# Designing an antibody against a Stentor BAH domain

The starting design is an antibody Fv modelled against a BAH domain-containing protein from Stentor coeruleus. Nothing here is measured in a lab: the structures are predicted, and each outcome is judged from the computed interface.

Target: MSISMIRKKIEYKKVIINSETYRVGDSVKINERKDDCLYAEILSFWQDGLKPDAYAKVRWYFKPSEIFEEIPDFISAAELMTSNVEQNITVQSIYDRVTVLNLSDYHENDLVDDNIMFSRSLYDPRLKVLRPPLSQWKRVCVCESILNPDEVYVGCDGCFGFFHPECVIAPDDKEYICDKCSKAQKN

Starting design: VH: QVQLQQSGPELVRPGVSVKISCKGSGYTFTDSLMHWVKQSHAKSLEWIGVFTVKKGNANYNQKFKGRATMTVDKSSSTAYMELARLTSEDSAIYYCARNDILTADDRILEYWGQGTSVTVSS VL: DIVLTQSPASLAVSLGQRATISCRASESLDYRLVDQLNWFQQKPGQPPKLLISAADVRRSGVPARFIGSGSGTDFSLNIHPVEEDDTAMYFCQQNLKLPRTFGGGTKLEIK

Predicted starting complex, target first:
């Protein structure tokens, strides 16, 4: 008669990998292929109590290259989509941290760092949709193009809207007031 | 309502070209991807390629690259597919199909034209 | 290219019974826990119509009697109960890699 072993799932709030500490809530780079990087948020760490390997439950980010056959011009080089896809991976697949901001924080801080990314939409890979959809993404300038934080904009001191330098005439060394704000002052 | 209206049947001799049109209505033409698909009389379906209307970029199935040319006329909301150096194996029904470029899922073919029959006489 | 093999090539089913169509892929269609497989219906004289995406997600307006299932390399479309209007060709199509490829098709007839 064999005695059944009771196996216990042990959860952790942090792990140490190659002298680096990773915590639940961190966004990380995942090395699943030699010449490609995936991105995920850590939801939990756990271990089967009888096995040496530790696991991370993650929620995947998606790159624009995984969603679009041809990436639209308004998509930033630092852009990720959040998702509702959760998966367990071995902790040894984690090799770096990344910061994933929202759009406004990323744009306002004018950050240029390979390890700082942002997201403005969730991708549902089963339905193959974005939430919010592209039609609801914030548009700027007189040309009403979707905001791309990789582009250079002139700010209106009246409404704090963003305008392409080639779409408006902005004075050097002076505050810029857009046409809409100029007309509102007259009324 | 999205509608794709294709040009009528073609009967051609081997070695010539055929140019098929696909006129779109009920949507913003420049916000779409236009796909082309071949259906042989054996009922098999082959993807020819996709054209990004706004940018004018094309991605071809290697099997058709160099023989198929996809173009658009934005002013008439019409896409074209020209197939050169026709043989009897090119006798088929050719479809246009589209996705909205503003959706995240431009890989799903959700709207189709009625098809254009091309017959290459032997 | 990814090869999709459908079976059977032809199938005759009585009204109200179950029709089962199989599709096997030459490689896994899984991408991060979502299977990149679509099902199309093509009625005589009509273009294909998308029924199911992501192996099991019915598109808007598609009746509940159409059920997609399977994962990885093996997929099926079940139609239950079969109705007269279901007479058509059915194709699976992979959406994982370029070029997009289709199965050879299955003809469903109501006997």
């Amino acid at each position: 008669m064999s005695i059944s072993m009771i196996r216990k799932k042990i959860e952790y709030k942090k792990v140490i990998i190659n002298s680096e500490t990773y915590r639940v809530g961190d966004s990380v780079k995942i090395n699943e292929r030699k010449d490609d990087c995936l991105y995920a948020e850590i939801l939990s760490f756990w271990q089967d109590g009888l096995k040496p390997d530790a696991y991370a439950k993650v929620r995947w980010y998606f790159k624009p290259s995984e969603i679009f056959e041809e990436i639209p011009d308004f998509i930033s080089a630092a852009e990720l989509m959040t998702s509702n896809v959760e998966q367990n991976i071995t902790v040894q697949s984690i090799y770096d941290r990344v910061t994933v901001l929202n759009l406004s924080d990323y744009h306002e801080n004018d950050l240029v760092d390979d390890n700082i990314m942002f997201s403005r939409s969730l991708y549902d890979p089963r339905l193959k949709v974005l939430r919010p959809p592209l039609s609801q993404w914030k548009r700027v300038c007189v040309c009403e193009s979707i905001l791309n934080p990789d582009e250079v904009y002139v700010g209106c001191d009246g409404c704090f809207g963003f305008f392409h330098p080639e779409c408006v005439i902005a004075p050097d060394d002076k505050e810029y007031i857009c046409d809409k704000c100029s007309k509102a002052q007259k009324n | 309502q999205v509608q794709l209206q294709q040009s009528g049947p073609e009967l051609v001799r081997p070695g010539v070209s055929v140019k098929i049109s696909c006129k779109g209505s009920g949507y913003t033409f420049t916000d779409s991807l236009m796909h082309w698909v071949k259906q042989s009389h054996a009922k098999s379906l082959e993807w020819i390629g996709v054209f990004t209307v706004k940018k004018g970029n094309a991605n071809y199935n290697q099997k058709f690259k160099g023989r198929a040319t996809m173009t658009v006329d934005k002013s008439s909301s019409t896409a074209y597919m020209e197939l050169a150096r026709l043989t009897s194996e090119d006798s088929a029904i050719y479809y246009c199909a589209r996705n909205d470029i503003l959706t995240a899922d431009d890989r799903i073919l959700e709207y189709w034209g009625q098809g254009t029959s091309v017959t290459v006489s032997s | 290219d990814i090869v999709l093999t459908q079976s059977p090539a032809s199938l005759a089913v009585s009204l109200g019974q179950r029709a089962t169509i199989s599709c096997r892929a030459s490689e896994s269609l899984d991408y991060r826990l979502v299977d990149q497989l679509n099902w199309f219906q093509q009625k005589p004289g009509q273009p294909p119509k998308l029924l199911i995406s992501a192996a099991d997600v019915r598109r808007s307006g598609v009746p509940a009697r159409f059920i997609g299932s399977g994962s990885g390399t093996d997929f099926s479309l079940n139609i239950h109960p079969v109705e007269e209007d279901d007479t058509a060709m059915y194709f699976c199509q992979q959406n994982l890699k370029l070029p997009r490829t289709f199965g050879g098709g299955t003809k469903l007839e109501i006997k």

Numbering runs sequentially along each chain. Antibody residues carry VH or VL, and all others belong to the target.

CDR-H3 spans the site, from F68 and E69 to K128, V129 and L130. CDR-H2 meets the acidic loop at E70 and D73, and CDR-L3 pairs with E69. CDR-L1 lies against W60, F62 and the helical residue E66, while CDR-L2 contacts R126.

1. What does VH R107→K/VL V34→R do? VH R107 in CDR-H3 sits near the like-charged K128, and VL V34 in CDR-L1 rests on P125 and R126. Prediction: the variant scores far below the start, with no reliable pose. An arginine beside R126 may bring repulsion and crowding, though the swaps are not tested separately.

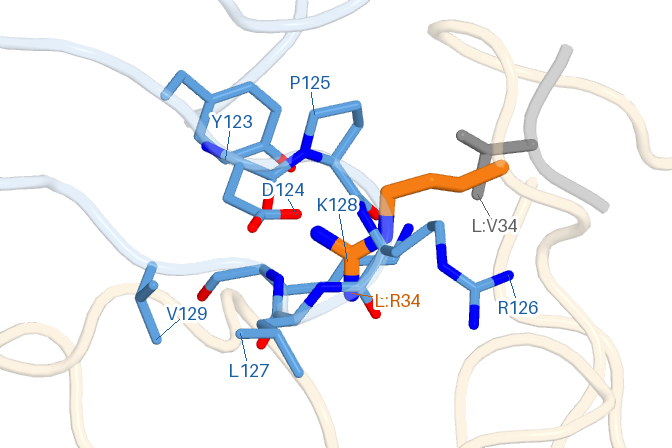
VL V34→R near target P125 and R126, with the old side chain gray, the new one orange and target residues blue. Throughout, dashed lines are the polar contacts of just the one model drawn; the text counts only contacts that most of the models share.

2. How does VH A104→V/VL R32→S fare? VH A104 in CDR-H3 nestles against Y123, V129 and L130. VL R32 in CDR-L1 lies on W60 and F62, hydrogen-bonds to the Y61 backbone and forms a salt bridge with E66. Prediction: the modelled interaction gets much weaker, and the pose becomes uncertain. Serine lacks arginine's reach and charge, and valine may overfill a snug spot.

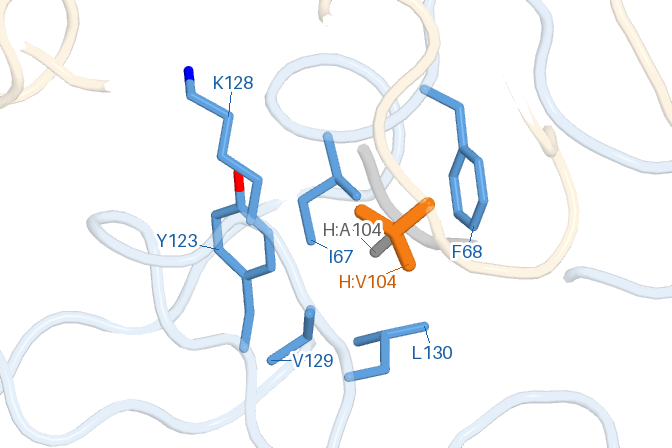
VH A104→V beside target Y123, V129 and L130.

3. What about VH D105→E? This CDR-H3 aspartate leans on K128. Prediction: the score is essentially unchanged, so the start stays. The glutamate's backbone hydrogen-bonds to that of K128, and VH R107 no longer sits near that lysine. A backbone bond needs no particular side chain, so the extra length may add little.

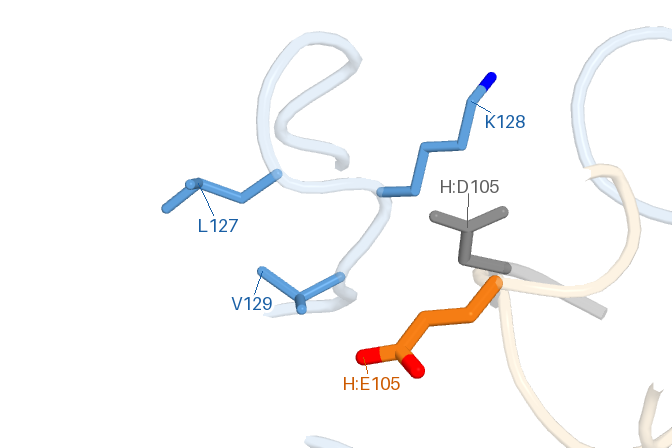
VH D105→E beside target K128.

4. What follows from VL L33→I/VL S53→T? VL L33 in CDR-L1 touches Q87, and the framework residue VL S53 grazes R126. Prediction: the variant scores above the start and becomes the current lead. Isoleucine reaches V85 as well as Q87, and threonine hydrogen-bonds to the R126 backbone, although VH L102 loses L134. Either branched side chain could be improving the fit.

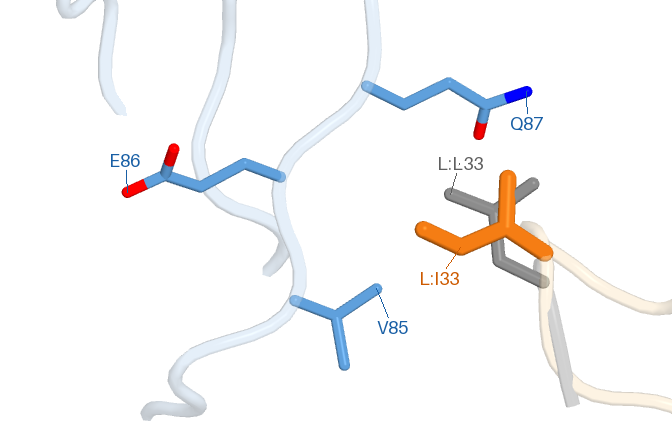
VL L33→I beside target V85 and Q87.

5. How does the complex respond to VL Y31→K/VL T53→N/VL D56→K? VL Y31 in CDR-L1 rests on E66 and hydrogen-bonds to it. VL T53 bonds to the R126 backbone, and VL D56 in CDR-L2 pairs with that arginine's charge. Prediction: the swaps strongly destabilize the modelled complex, leaving no dependable pose. Turning a salt bridge into a meeting of positive charges is a plausible cause, as is losing the aromatic ring.

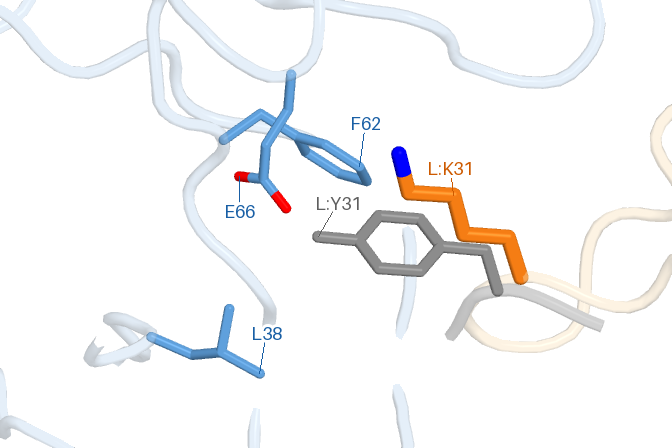
VL Y31→K near target F62 and E66.

6. What happens with VH L33→F/VL L98→F? These leucines, in CDR-H1 and CDR-L3, both touch E69. Prediction: the variant falls far below the current lead, and its placement is unclear. Rigid rings may crowd the glutamate while offering nothing to its charge.

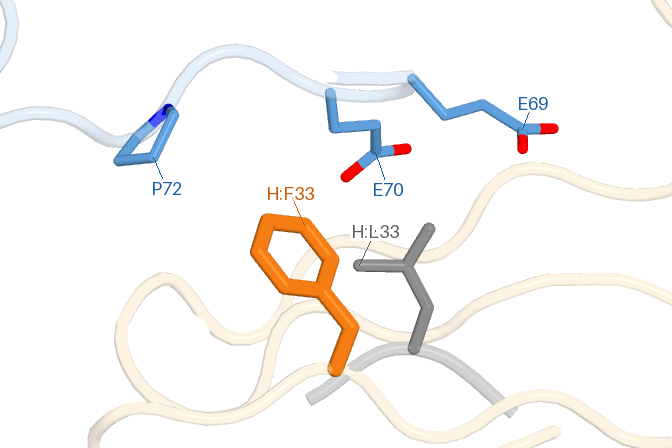
VH L33→F near target E69, E70 and P72.

7. What comes of VH L33→Y/VH T103→N/VL R59→F? VH L33 contacts E69, VH T103 in CDR-H3 brushes K128 and V129, and VL R59 in CDR-L2 hydrogen-bonds to the L127 backbone. Prediction: the modelled interaction gets weaker. Tyrosine bonds to the E70 backbone and asparagine remains peripheral, but phenylalanine makes no lasting contact. VH D106 also loses F68 and its bond to the E69 backbone, and VH R107 loses E69. These losses probably outweigh the new bond.

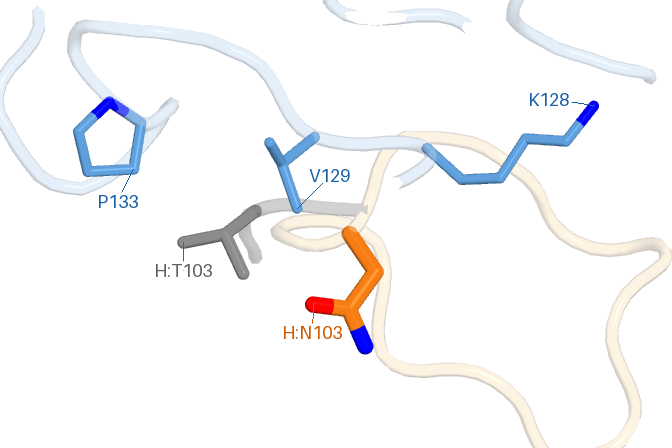
VH T103→N near target K128 and V129.

8. Where does VH I101→V/VH D106→N/VL Y31→F/VL R32→K land? In CDR-H3, VH I101 has no stable contact, while VH D106 touches F68 and E69 and bonds to the E69 backbone. VL Y31 holds E66, and VL R32 engages L38, W60, Y61, F62 and E66. Prediction: above the current lead, which it replaces. Asparagine keeps the backbone bond without placing a negative charge beside E69. Phenylalanine trades a hydrogen bond for packing on F62, and lysine preserves arginine's contacts except L38. Valine only skims F68 and P72. Charge relief and aromatic packing may both contribute.

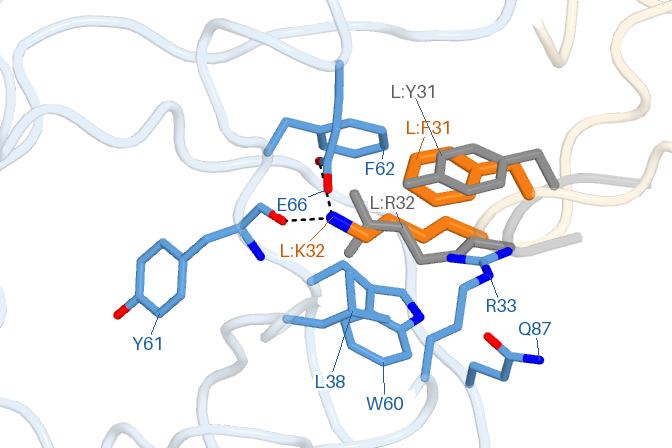
VL R32→K and VL Y31→F beside target W60, Y61, F62 and E66.

9. What is the effect of VH D105→E/VL L98→R? VH D105 now hydrogen-bonds to Y123 and the I67 backbone and forms a salt bridge with K128. VL L98 hardly reaches E69. Prediction: the score is about level, and the current lead stands. Arginine forms salt bridges with E69 and E70, while glutamate retains only packing and a backbone bond with K128. Gains and losses may cancel.

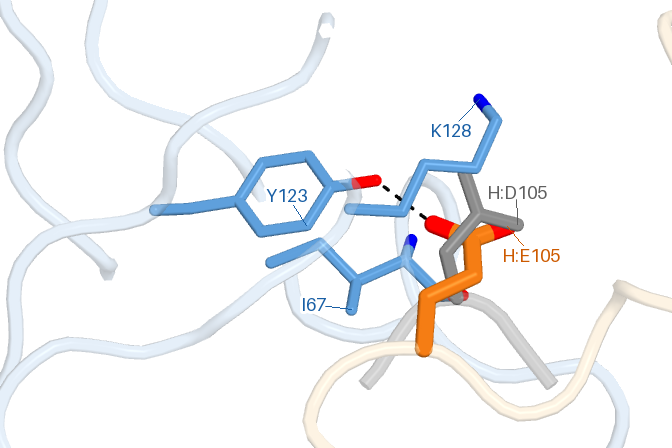
VH D105→E near target I67, Y123 and K128.

10. How does VL F31→S/VL I33→P turn out? VL F31 covers F62 and E66, and VL I33 touches Q87. Prediction: the modelled interaction weakens sharply, with no trustworthy pose. Serine removes a broad packing surface, and proline may distort CDR-L1.

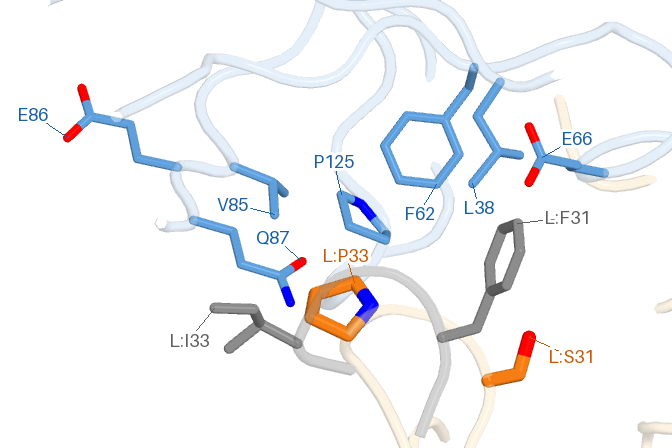
VL I33→P and VL F31→S near target F62, E66, V85 and Q87.

11. What does VH T52→Y/VH L102→Y/VH R107→K bring? VH T52 in CDR-H2 touches E70. In CDR-H3, VH L102 meets F74, and VH R107 lies along F68 and E69. Prediction: the swaps stabilize the modelled complex, giving a new current lead. VH Y52 packs against E69 and E70 and hydrogen-bonds to E69, VH Y102 covers P72 and F74, and VH K107 adds a bond to the S65 backbone. Wider coverage of this loop seems to outweigh VH K55 losing I71 and D73. The lysine's presence here also points to VL V34→R as the likelier problem in variant 1.

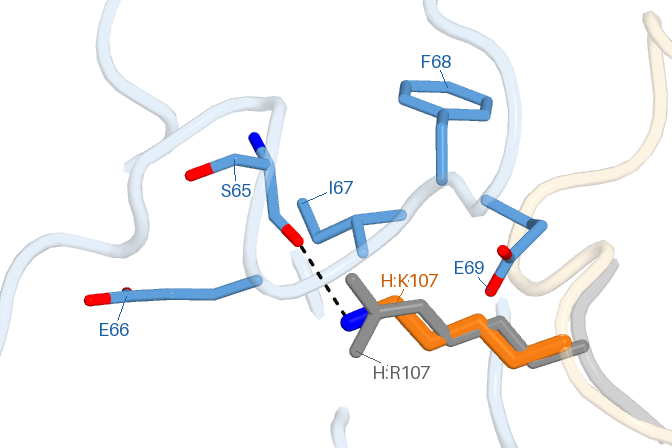
VH R107→K beside target S65, F68 and E69.

12. What about VH L33→K/VH Y102→F/VL F31→L/VL K32→M? VH L33 rests on E69 and E70, and VH Y102 on P72 and F74. VL F31 and VL K32 share F62 and E66, with the lysine also engaging W60 and Y61. Prediction: the variant scores far below the current lead, without a credible pose. Methionine cannot form the E66 salt bridge and leucine lacks the ring, but any of the swaps could be responsible.

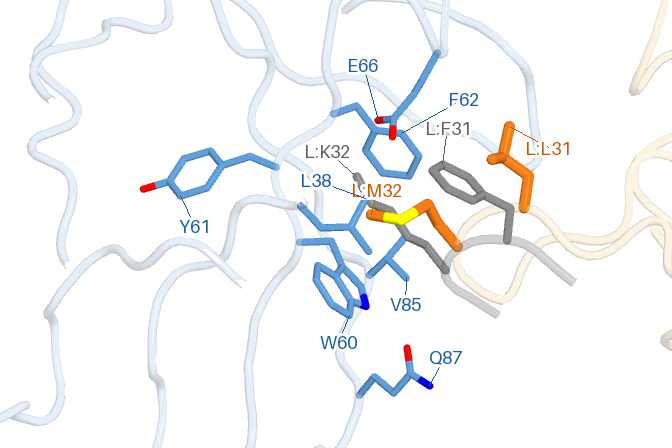
VL K32→M and VL F31→L near target W60, F62 and E66.

13. What does VH L33→I do alone? The leucine sits against E69 and E70. Prediction: the modelled interaction gets stronger, and this becomes the current lead. Isoleucine touches the same residues, so the contacts do not explain the gain. Its shape may simply fit better.

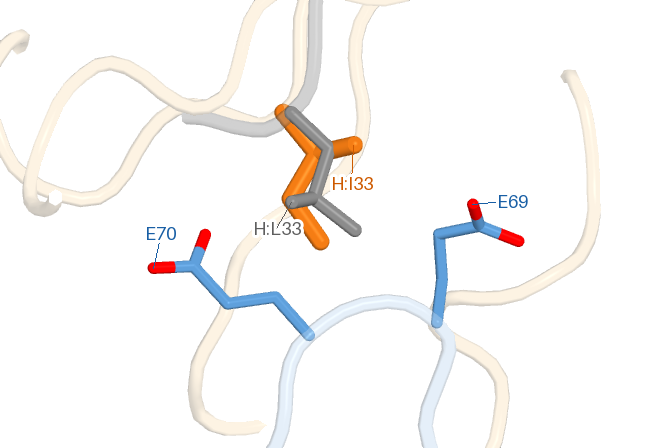
VH L33→I beside target E69 and E70.

14. How does VH N106→I/VL K32→F/VL D56→Q/VL N95→F fare? VH N106 touches F68 and bonds to the E69 backbone. VL K32 and VL D56 form salt bridges with E66 and R126, respectively, while VL N95 in CDR-L3 has no persistent contact. Prediction: the modelled complex is greatly destabilized, and no pose is convincing. Removing both salt bridges is a likely reason, though added bulk may also matter.

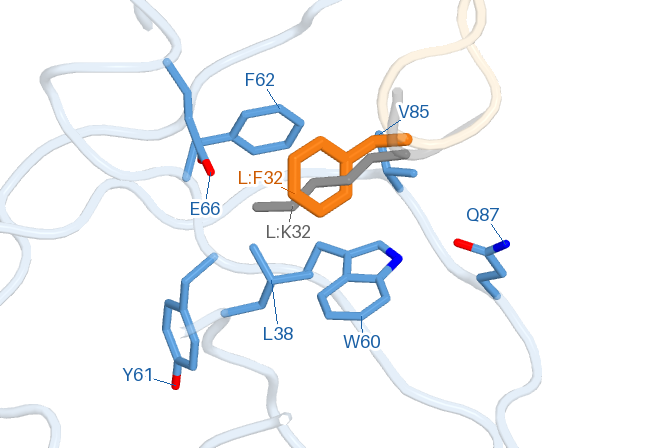
VL K32→F near target W60, F62 and E66.

The best design is variant 13, which also carries the swaps from variants 4, 8 and 11. It scores far above the start, with a confidently predicted interface.

Final design: VH: QVQLQQSGPELVRPGVSVKISCKGSGYTFTDSIMHWVKQSHAKSLEWIGVFYVKKGNANYNQKFKGRATMTVDKSSSTAYMELARLTSEDSAIYYCARNDVYTADNKILEYWGQGTSVTVSS VL: DIVLTQSPASLAVSLGQRATISCRASESLDFKIVDQLNWFQQKPGQPPKLLITAADVRRSGVPARFIGSGSGTDFSLNIHPVEEDDTAMYFCQQNLKLPRTFGGGTKLEIK

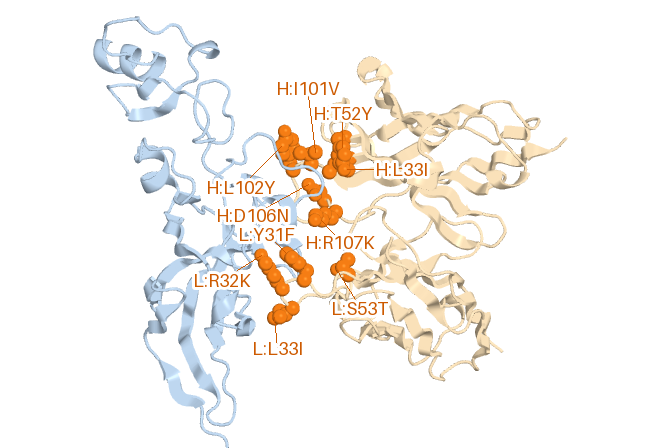
The final complex, with the target pale blue, the binder pale orange and side chains that differ from the start as orange spheres.

The predictions favor a long, positive side chain at VL 32, lying across W60 and F62 to reach E66, with an aromatic neighbour at VL 31. Opposite R126, they favor aspartate at VL 56 and valine at VL 34. Around the acidic E69 and E70, they favor isoleucine at VH 33, tyrosine at VH 52, neutral asparagine at VH 106, lysine at VH 107 and arginine at VL 100. Tyrosine at VH 102 covers P72 and F74, alanine at VH 104 fits against V129 and L130, and isoleucine at VL 33 meets V85 and Q87.

They disfavor giving up the E66 or R126 salt bridges, adding positive charge near R126, removing the ring at VL 31, and placing rings or lysine at VH 33. Apart from isoleucine at VH 33, these preferences are inferred from grouped swaps or retained contacts.